The target is cysteine desulfurase from Fructilactobacillus florum.

Target sequence: MQFKTEVRLPNSPMSYRLNPEIKVFTLLDLNFTKSKRGNYELQQSLGTAPGSAKEIKLKLTISNDLTTFKMAVVDSTGLQTINIFKQPADQAVQERFNFTIRQLVLRKVLTVTKLPD

Starting antibody Fv: VH: DVQLQESGPSLVKPSQTLSLTCSVTGDSVSRRLWSWIRKFPGNRLEYMGFVYDKEHTYYNPSLKSRISITRDTSKNQYYLDLNSVTTEDTATYYCANNSLDYWGQGTLVTVSA VL: DIVLTQSPATLSVTPGNSVSLSCRASQSISEILHWYQQKSHESPRLLIKYASYLESGIPSRFSGSGSGTDFTLSINSVETEDFGMYFCQQSDEEPSTFGGGTKLEIK

Modelled complex:
């Protein structure tokens, strides 16, 4: 995965960008951790059993200058991308994803745009 | 697992400085924004401010001329100093991370002659 | 400062019944409103973040709703352990502010 200004997830109707008002203090409040390279990283569980082999996570990495990012839904290893938008989909995982995105939008970390049909 | 514990005097005289310490275990004080909250008699809660480092602090405007929040990363502690106290500063003082999901147990400070 | 007004000030309920607690903001805070429980001699405990997100480890009988200025904490089938004080808190604008609280007590 490469850093981008716009991210799209497989089969998602949405496009994501960093909010131009993004602040480091907000990221620290949202439990992002600073990597050795100075990037801000979040791994947020979308399941009820953190640490299990069945865990699905949102992985979000924001560049140290707050201009680009990576975002993916991944398996417990953090290496395999999971497509949570296929039908039928795990409703609980989608709800947790939606809550996580909503929090990031409310805290001015992300902006979301619906893609044209 | 993050734990916070307040320490300091339980009684302070009017016009003095109230000084409290928060000891943090299970996380580095350098990794988060850390805050102080107080609860007055009658159940009124007041957010006092936060510290990240010397250049990045916030103080409630109602307190800003009297309040200082600082940290010491070597001791993994952060501090509240509230100057020129009056009996109206009598409250239970809590330390917490700034997202307020980890709280200390609270310490009652009485301001009295 | 944003004023949060909680009502009622005291709510008496028989265990097993359901209740709703109100928090009203003096201006829109979108969904940036959080709910806490505080029992006697304890620290506040976070229940709900961002109006409706249930904190990990909190029983599912707790739920939250609302947006803008009007917010509700609901407890389905109140248990004896639920009695105590409940506070709402906004973190949309600095300084963060709290409501005056609702005391939930046994009827």
């Amino acid at each position: 995965m490469q850093f981008k200004t716009e991210v799209r997830l497989p089969n998602s109707p949405m496009s994501y960008r960093l909010n131009p008002e993004i602040k480091v203090f907000t990221l620290l409040d949202l439990n992002f951790t600073k990597s050795k390279r100075g990037n801000y990283e979040l791994q947020q569980s979308l399941g009820t059993a953190p640490g299990s082999a069945k865990e699905i996570k949102l992985k979000l990495t924001i560049s140290n200058d707050l201009t680009t990012f990576k975002m993916a839904v991944v398996d417990s290893t953090g290496l395999q991308t999971i497509n949570i938008f296929k039908q039928p989909a795990d409703q609980a995982v989608q709800e947790r994803f939606n809550f996580t995105i909503r929090q990031l939008v409310l805290r001015k970390v992300l902006t979301v745009t619906k893609l044209p049909d | 697992d993050v734990q916070l514990q307040e320490s300091g005097p339980s009684l302070v005289k009017p016009s003095q400085t109230l000084s409290l310490t928060c000891s943090v275990t299970g996380d580095s004080v350098s990794r988060r924004l850390w805050s102080w909250i107080r609860k007055f008699p009658g159940n009124r809660l007041e957010y006092m401010g936060f510290v990240y480092d010397k250049e990045h602090t916030y103080y409630n405007p109602s307190l800003k001329s009297r309040i200082s929040i600082t940290r010491d990363t070597s001791k993994n502690q952060y501090y509240l100093d509230l100057n020129s106290v009056t009996t109206e500063d009598t409250a239970t003082y809590y330390c917490a991370n700034n997202s307020l999901d980890y709280w200390g147990q609270g310490t009652l400070v009485t301001v009295s002659a | 400062d944003i004023v949060l007004t909680q009502s009622p000030a005291t709510l008496s309920v028989t265990p097993g019944n359901s209740v709703s607690l109100s928090c009203r903001a003096s201006q829109s805070i979108s969904e940036i409103l959080h709910w806490y429980q505080q029992k006697s001699h304890e620290s506040p405990r976070l229940l709900i973040k961002y109006a409706s997100y249930l904190e990990s480890g909190i029983p599912s009988r707790f739920s939250g709703s609302g947006s803008g200025t009007d917010f509700t904490l609901s407890i389905n089938s109140v248990e004896t352990e639920d009695f105590g004080m409940y506070f709402c808190q906004q973190s949309d604008e600095e300084p963060s502010t709290f409501g005056g609280g609702t005391k939930l007590e046994i009827k």

All structures and outcomes here are computed predictions; none comes from a measurement.

## Mutant 1: H:N98->R

H:N98, in CDR-H3, hydrogen-bonds to target D29. (H: and L: mark the antibody's heavy and light chains, target residues have no prefix, and each chain is numbered sequentially.) The predicted outcome of H:N98->R is a loss of target engagement. Arginine forms a salt bridge with D29, but the pose shifts and contacts with F25, N31 and L106 disappear, suggesting that the longer side chain fits poorly. The starting design remains the parent sequence.

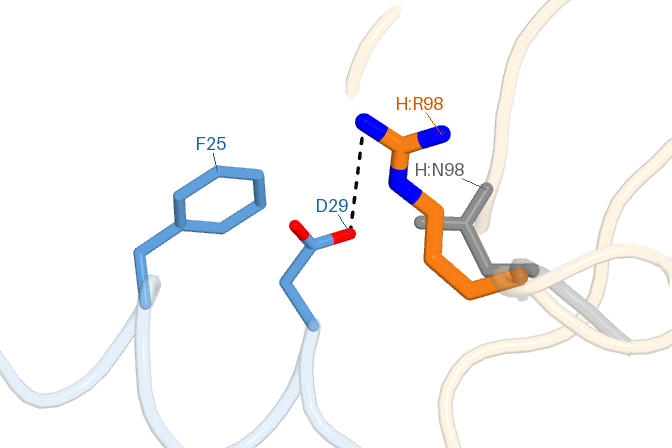
H:N98->R near F25 and D29, with the old binder laid onto the new pose (old side chain gray, new orange, target residues blue). Dashes in these pictures mark polar contacts in a single prediction; the text counts only contacts that most of the models share.

## Mutant 2: H:R31->L and L:S91->G

H:R31, in CDR-H1, grazes T33, while L:S91, in CDR-L3, makes no stable target contact. The prediction for this pair: better binding. H:L31 only brushes L28 and L:G91 stays out of contact, but L:Y53 now lies against R96 and hydrogen-bonds to it, while H:R32 loses its bond to N31. The benefit may be indirect and cannot be assigned to either substitution. Both enter the parent sequence.

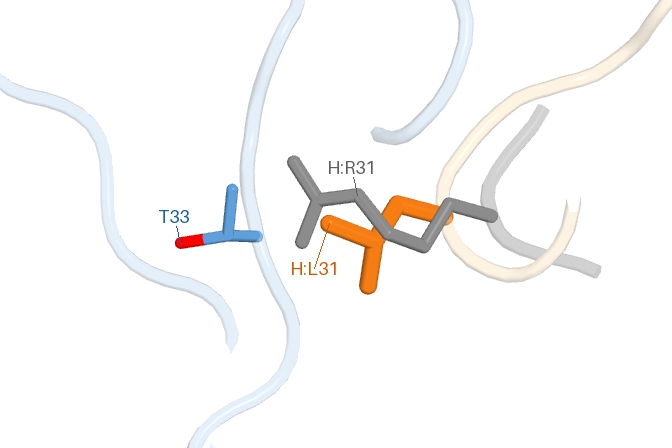
H:R31->L beside target T33.

## Mutant 3: L:Y50->E and L:Y53->F

Both tyrosines belong to CDR-L2. L:Y50 contacts the helical residues F99, Q103, L106 and R107, hydrogen-bonding to the last; L:Y53 touches F99 and bonds to R96. These substitutions are predicted to render the binder far less potent than the parent sequence. No reliable complex emerges. A plausible cause is the exchange of a broad aromatic surface for a carboxylate at L:50, although the two changes are not separated.

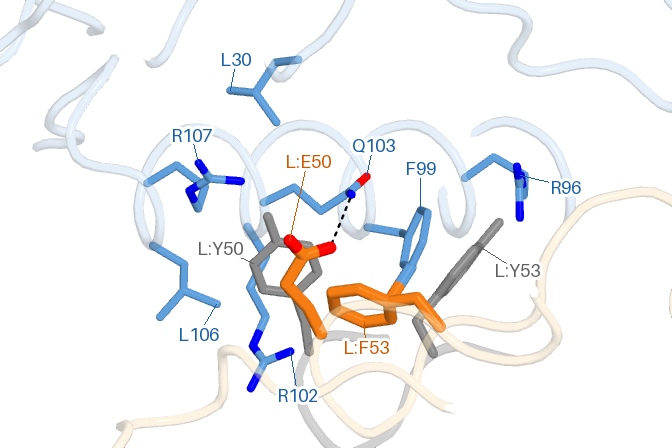
L:Y50->E and L:Y53->F with target R96, F99, Q103, L106 and R107.

## Mutant 4: H:N98->R

In the current parent sequence, H:N98 still hydrogen-bonds to D29. With arginine in its place, modelled binding is weaker. H:R98 rests against F25 and D29 without a salt bridge. Despite some gains elsewhere, H:Y52 and H:H56 leave F25, and L:I32 leaves L106. Arginine again appears to disturb the surrounding fit and is discarded.

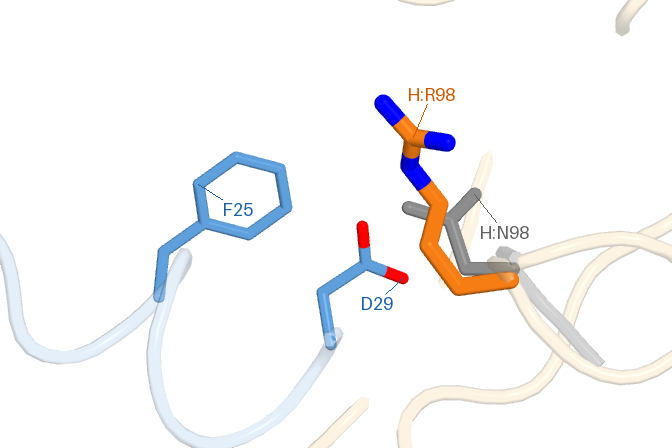
H:N98->R beside target F25 and D29.

## Mutant 5: H:R32->L and H:N98->R

H:R32, in CDR-H1, lightly touches L28 and the stretch from N31 to T33; H:N98 bonds to D29. The computed outcome of replacing both is a large loss of engagement. The binder cannot be placed with confidence. H:N98->R is unfavorable alone, and removing the polar H:R32 probably compounds the damage.

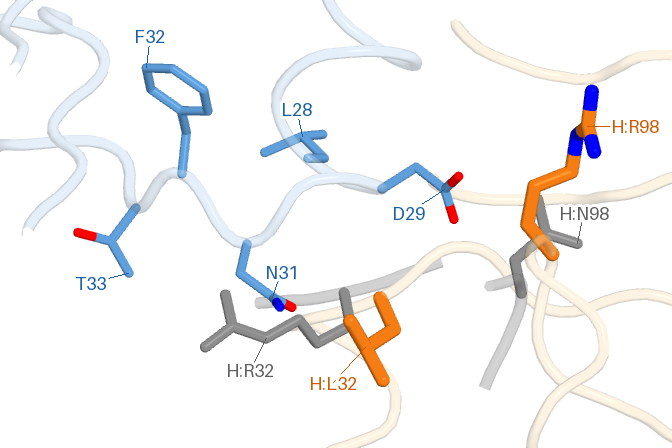
H:R32->L and H:N98->R with target L28, D29, N31, F32 and T33.

## Mutant 6: L:Y53->T

L:Y53 lies against R96 and F99 and hydrogen-bonds to R96. The prediction for threonine: much worse binding. The smaller residue keeps F99 but loses R96 entirely, and L:Y50 also parts from F99. In this pose, the tyrosine seems to supply both reach and support for its neighbor, and it is retained.

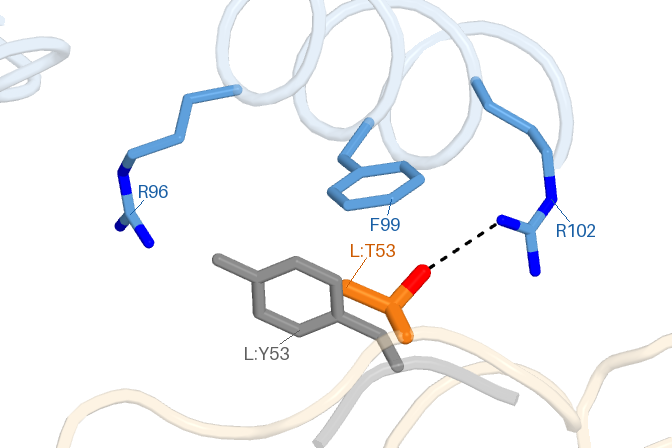
L:Y53->T with target R96, F99 and R102.

## Mutant 7: H:T57->I

H:T57, in CDR-H2, has no persistent target contact. Isoleucine is expected to leave the binder about as potent as the parent sequence. It too stays clear of the target. H:L33 trades F25 for D29, H:Y52 leaves F25, and the L:Y53 hydrogen bond to R96 disappears, suggesting that this bond alone matters little. The substitution is not kept.

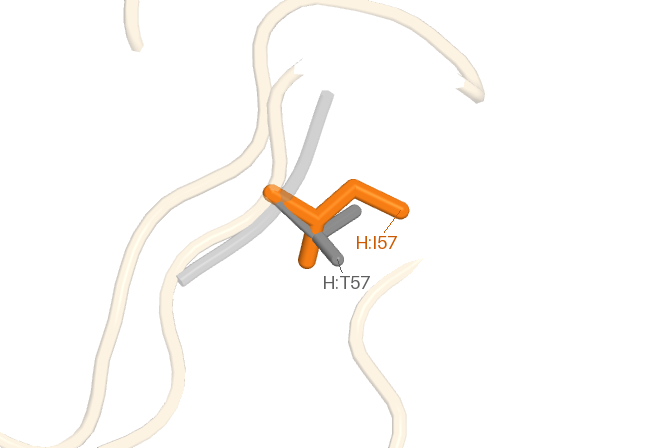
H:T57->I, with the old binder laid onto the new pose and no target residue near enough to draw.

## Mutant 8: L:I32->L and L:Y53->V

L:I32, in CDR-L1, rests on L106, and L:Y53 engages R96 and F99. With both substitutions in place, predicted binding is weaker than for the parent sequence. L:L32 merely skims L106 and R107, L:V53 retains only F99, and H:Y52 leaves F25. The loss of R96 echoes mutant 6, though either substitution could contribute.

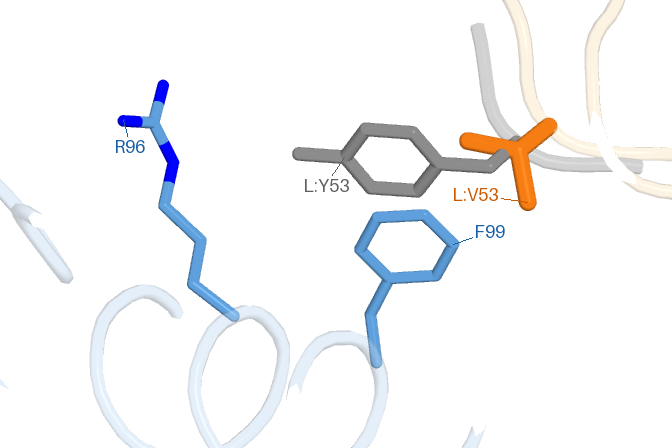
L:Y53->V with target R96 and F99.

## Mutant 9: L:P95->N

L:P95, in CDR-L3, makes no lasting contact with the target. The predicted outcome of L:P95->N is improved engagement. Asparagine makes no contact either, but the pose shifts: H:L31 meets T33, H:L33 meets D29, and H:H56 moves from F25 to L28. H:Y52 loses F25, and H:N98 gives up its original bond to D29. Removing proline's backbone constraint may let the Fv settle differently. This mutant becomes the parent sequence.

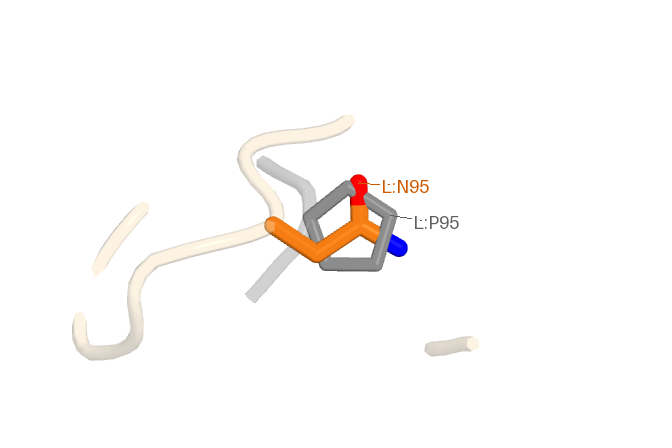
L:P95->N, with the old binder laid onto the new pose and no target residue near enough to draw.

## Mutant 10: H:L31->I and L:Y53->A

H:L31 touches T33, and L:Y53 now touches only F99. The prediction for this pair: essentially no difference in binding. Both replacements preserve those contacts, and H:N98 gains a hydrogen bond to the L28 backbone. A small residue at L:53 may be tolerated here because the tyrosine no longer engages R96. The parent sequence is unchanged.

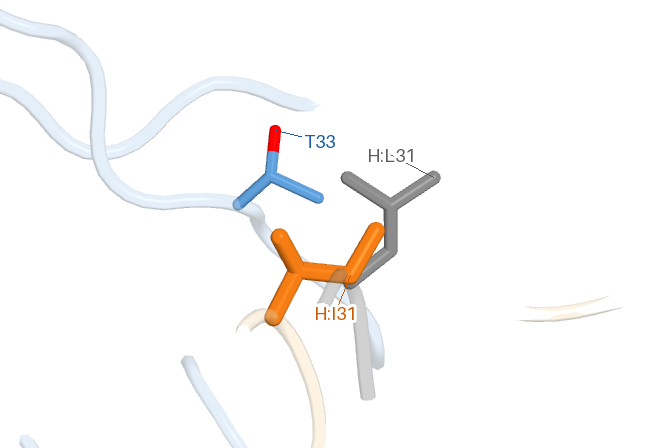
H:L31->I beside target T33.

## Mutant 11: H:N98->D and L:D92->E

H:N98 now hydrogen-bonds to N31 and the D29 backbone. L:D92, in CDR-L3, holds R107 through a salt bridge and a backbone hydrogen bond. The substitutions are predicted to make the binder far less potent. H:D98 loses its hydrogen bonds, and L:E92 keeps only the backbone bond. Aspartate lacks the amide donor and may repel D29, while glutamate may be too long for the salt bridge.

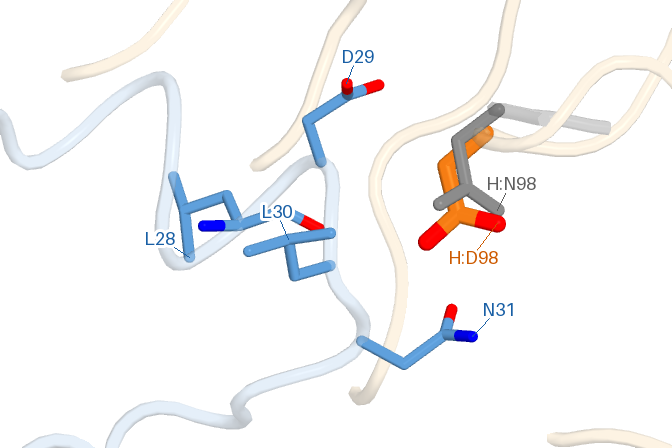
H:N98->D with target L28, D29, L30 and N31.

## Mutant 12: L:I32->E and L:Y50->L

Both original residues lie against L106 and R107, and L:Y50 also hydrogen-bonds to Q103 and R107. With the substitutions in place, computed binding is much weaker than for the parent sequence. L:E32 gains a salt bridge to R107, but L:L50 touches F99, Q103 and L106 without hydrogen bonds. L:D92 loses its backbone bond to R107, and H:N98 reverts to its earlier bond with D29. The new charge pair apparently cannot repay these losses.

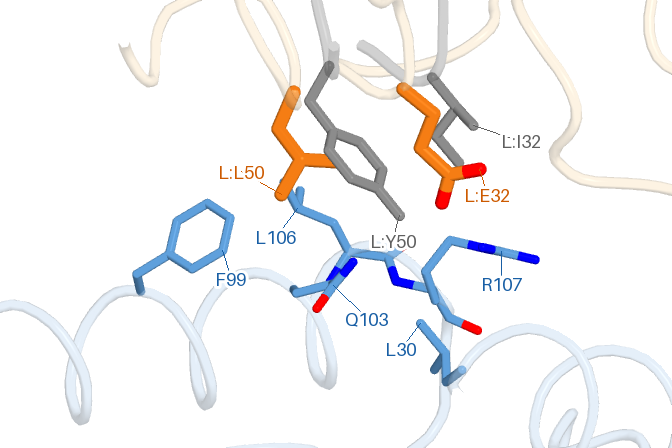
L:Y50->L and L:I32->E with target F99, Q103, L106 and R107.

## Mutant 13: H:S99->Y and L:E94->K

H:S99, in CDR-H3, has no stable target contact; L:E94, in CDR-L3, touches F25. The modelled outcome of the pair is an improvement in engagement. H:Y99 lies against L30 and N31 and hydrogen-bonds to the L30 backbone, H:R32 gains contact with N31, and L:K94 keeps F25. The ring probably fills space that serine leaves empty, although the charge reversal may also help. Both join the parent sequence.

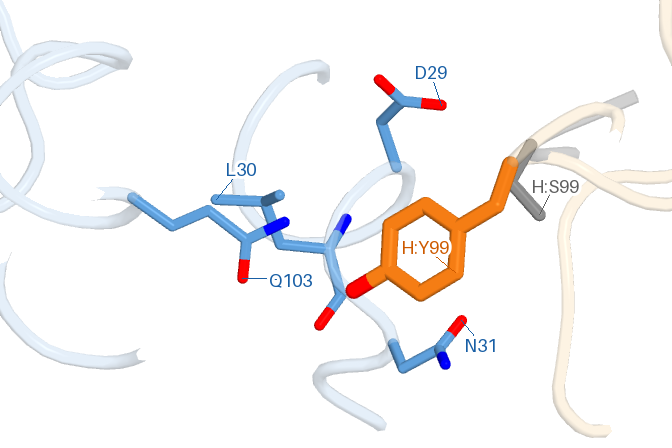
H:S99->Y with target D29, L30, N31 and Q103.

## Mutant 14: L:K49->L and L:Y50->H

The framework residue L:K49 touches F99, while L:Y50 spans F99, Q103, L106 and R107 and bonds to Q103. The prediction for this pair: far worse binding. No dependable pose is available to explain it. Histidine may cover the helix too poorly, but losing the lysine could also matter.

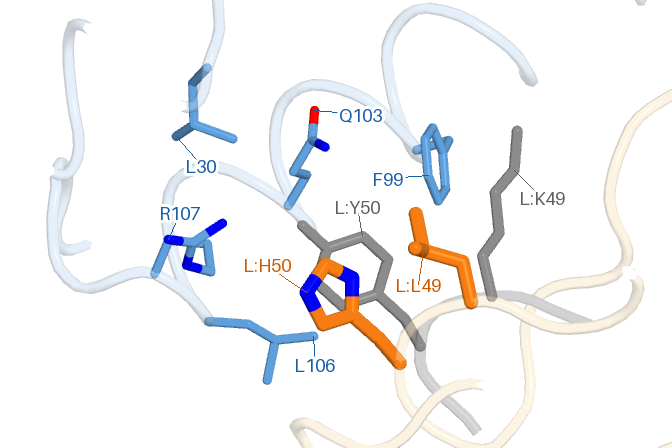
L:Y50->H and L:K49->L, laid onto the parent's pose, with target F99, Q103, L106 and R107.

## Mutant 15: L:I32->Y and L:G91->N

L:I32 contacts L106 and R107, and L:G91 just reaches D29 and R107. The substitutions are expected to render the binder far less potent than the parent sequence. The complex is too uncertain for contacts to be read. Both side chains grow, so crowding around R107 is one possible cause.

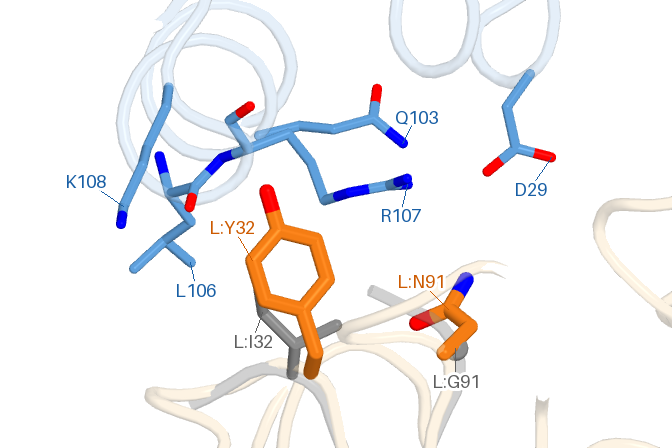
L:I32->Y and L:G91->N, laid onto the parent's pose, with target D29, Q103, L106 and R107.

## Mutant 16: H:Y99->F and L:G91->M

H:Y99 covers L30 and N31 and bonds to the L30 backbone; L:G91 grazes D29 and R107. With both replaced, predicted binding is about the same as for the parent sequence. H:F99 keeps the ring contacts without the hydrogen bond, L:M91 reaches F25, and L:D92 loses its salt bridge. The ring may matter more than the hydroxyl, though gains and losses could cancel. Neither substitution is kept.

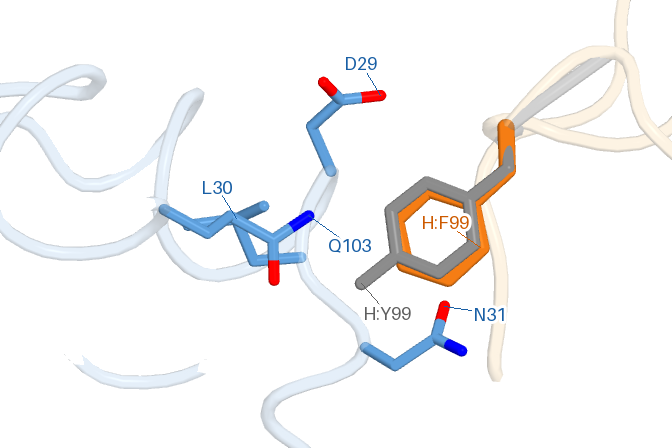
H:Y99->F with target D29, L30, N31 and Q103.

## The resulting design

Mutant 13 is the best overall and is predicted to bind far better than the starting design, with a confidently modelled interface. It carries H:R31->L, H:S99->Y, L:S91->G, L:E94->K and L:P95->N.

Final sequence: VH: DVQLQESGPSLVKPSQTLSLTCSVTGDSVSLRLWSWIRKFPGNRLEYMGFVYDKEHTYYNPSLKSRISITRDTSKNQYYLDLNSVTTEDTATYYCANNYLDYWGQGTLVTVSA VL: DIVLTQSPATLSVTPGNSVSLSCRASQSISEILHWYQQKSHESPRLLIKYASYLESGIPSRFSGSGSGTDFTLSINSVETEDFGMYFCQQGDEKNSTFGGGTKLEIK

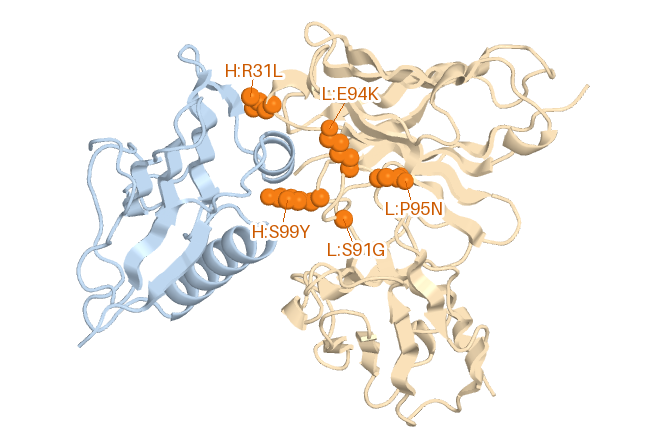
The final complex, with the target pale blue, the binder pale orange and side chains that differ from the start as orange spheres.

The predictions favor a binder that covers two patches. Along the helix from F99 to R107, they favor tyrosine at L:50 for broad contact and hydrogen bonding, a compact hydrophobic isoleucine at L:32, and acidic L:E31 and L:D92 opposite R102 and R107. From F25 to T33, they favor a small neutral amide at H:98 and an aromatic ring at H:99, with H:L33, H:F50, H:Y52 and H:H56 covering the hydrophobic F25 and L28. Away from direct contact, they prefer asparagine to proline at L:95.

They disfavor arginine at H:98 and shortening L:Y53 while it engages R96. On the less direct evidence of paired substitutions, they also argue against aspartate at H:98, replacing L:Y50, and enlarging L:32 and L:91 together. A new salt bridge is not favored when it costs the surrounding fit.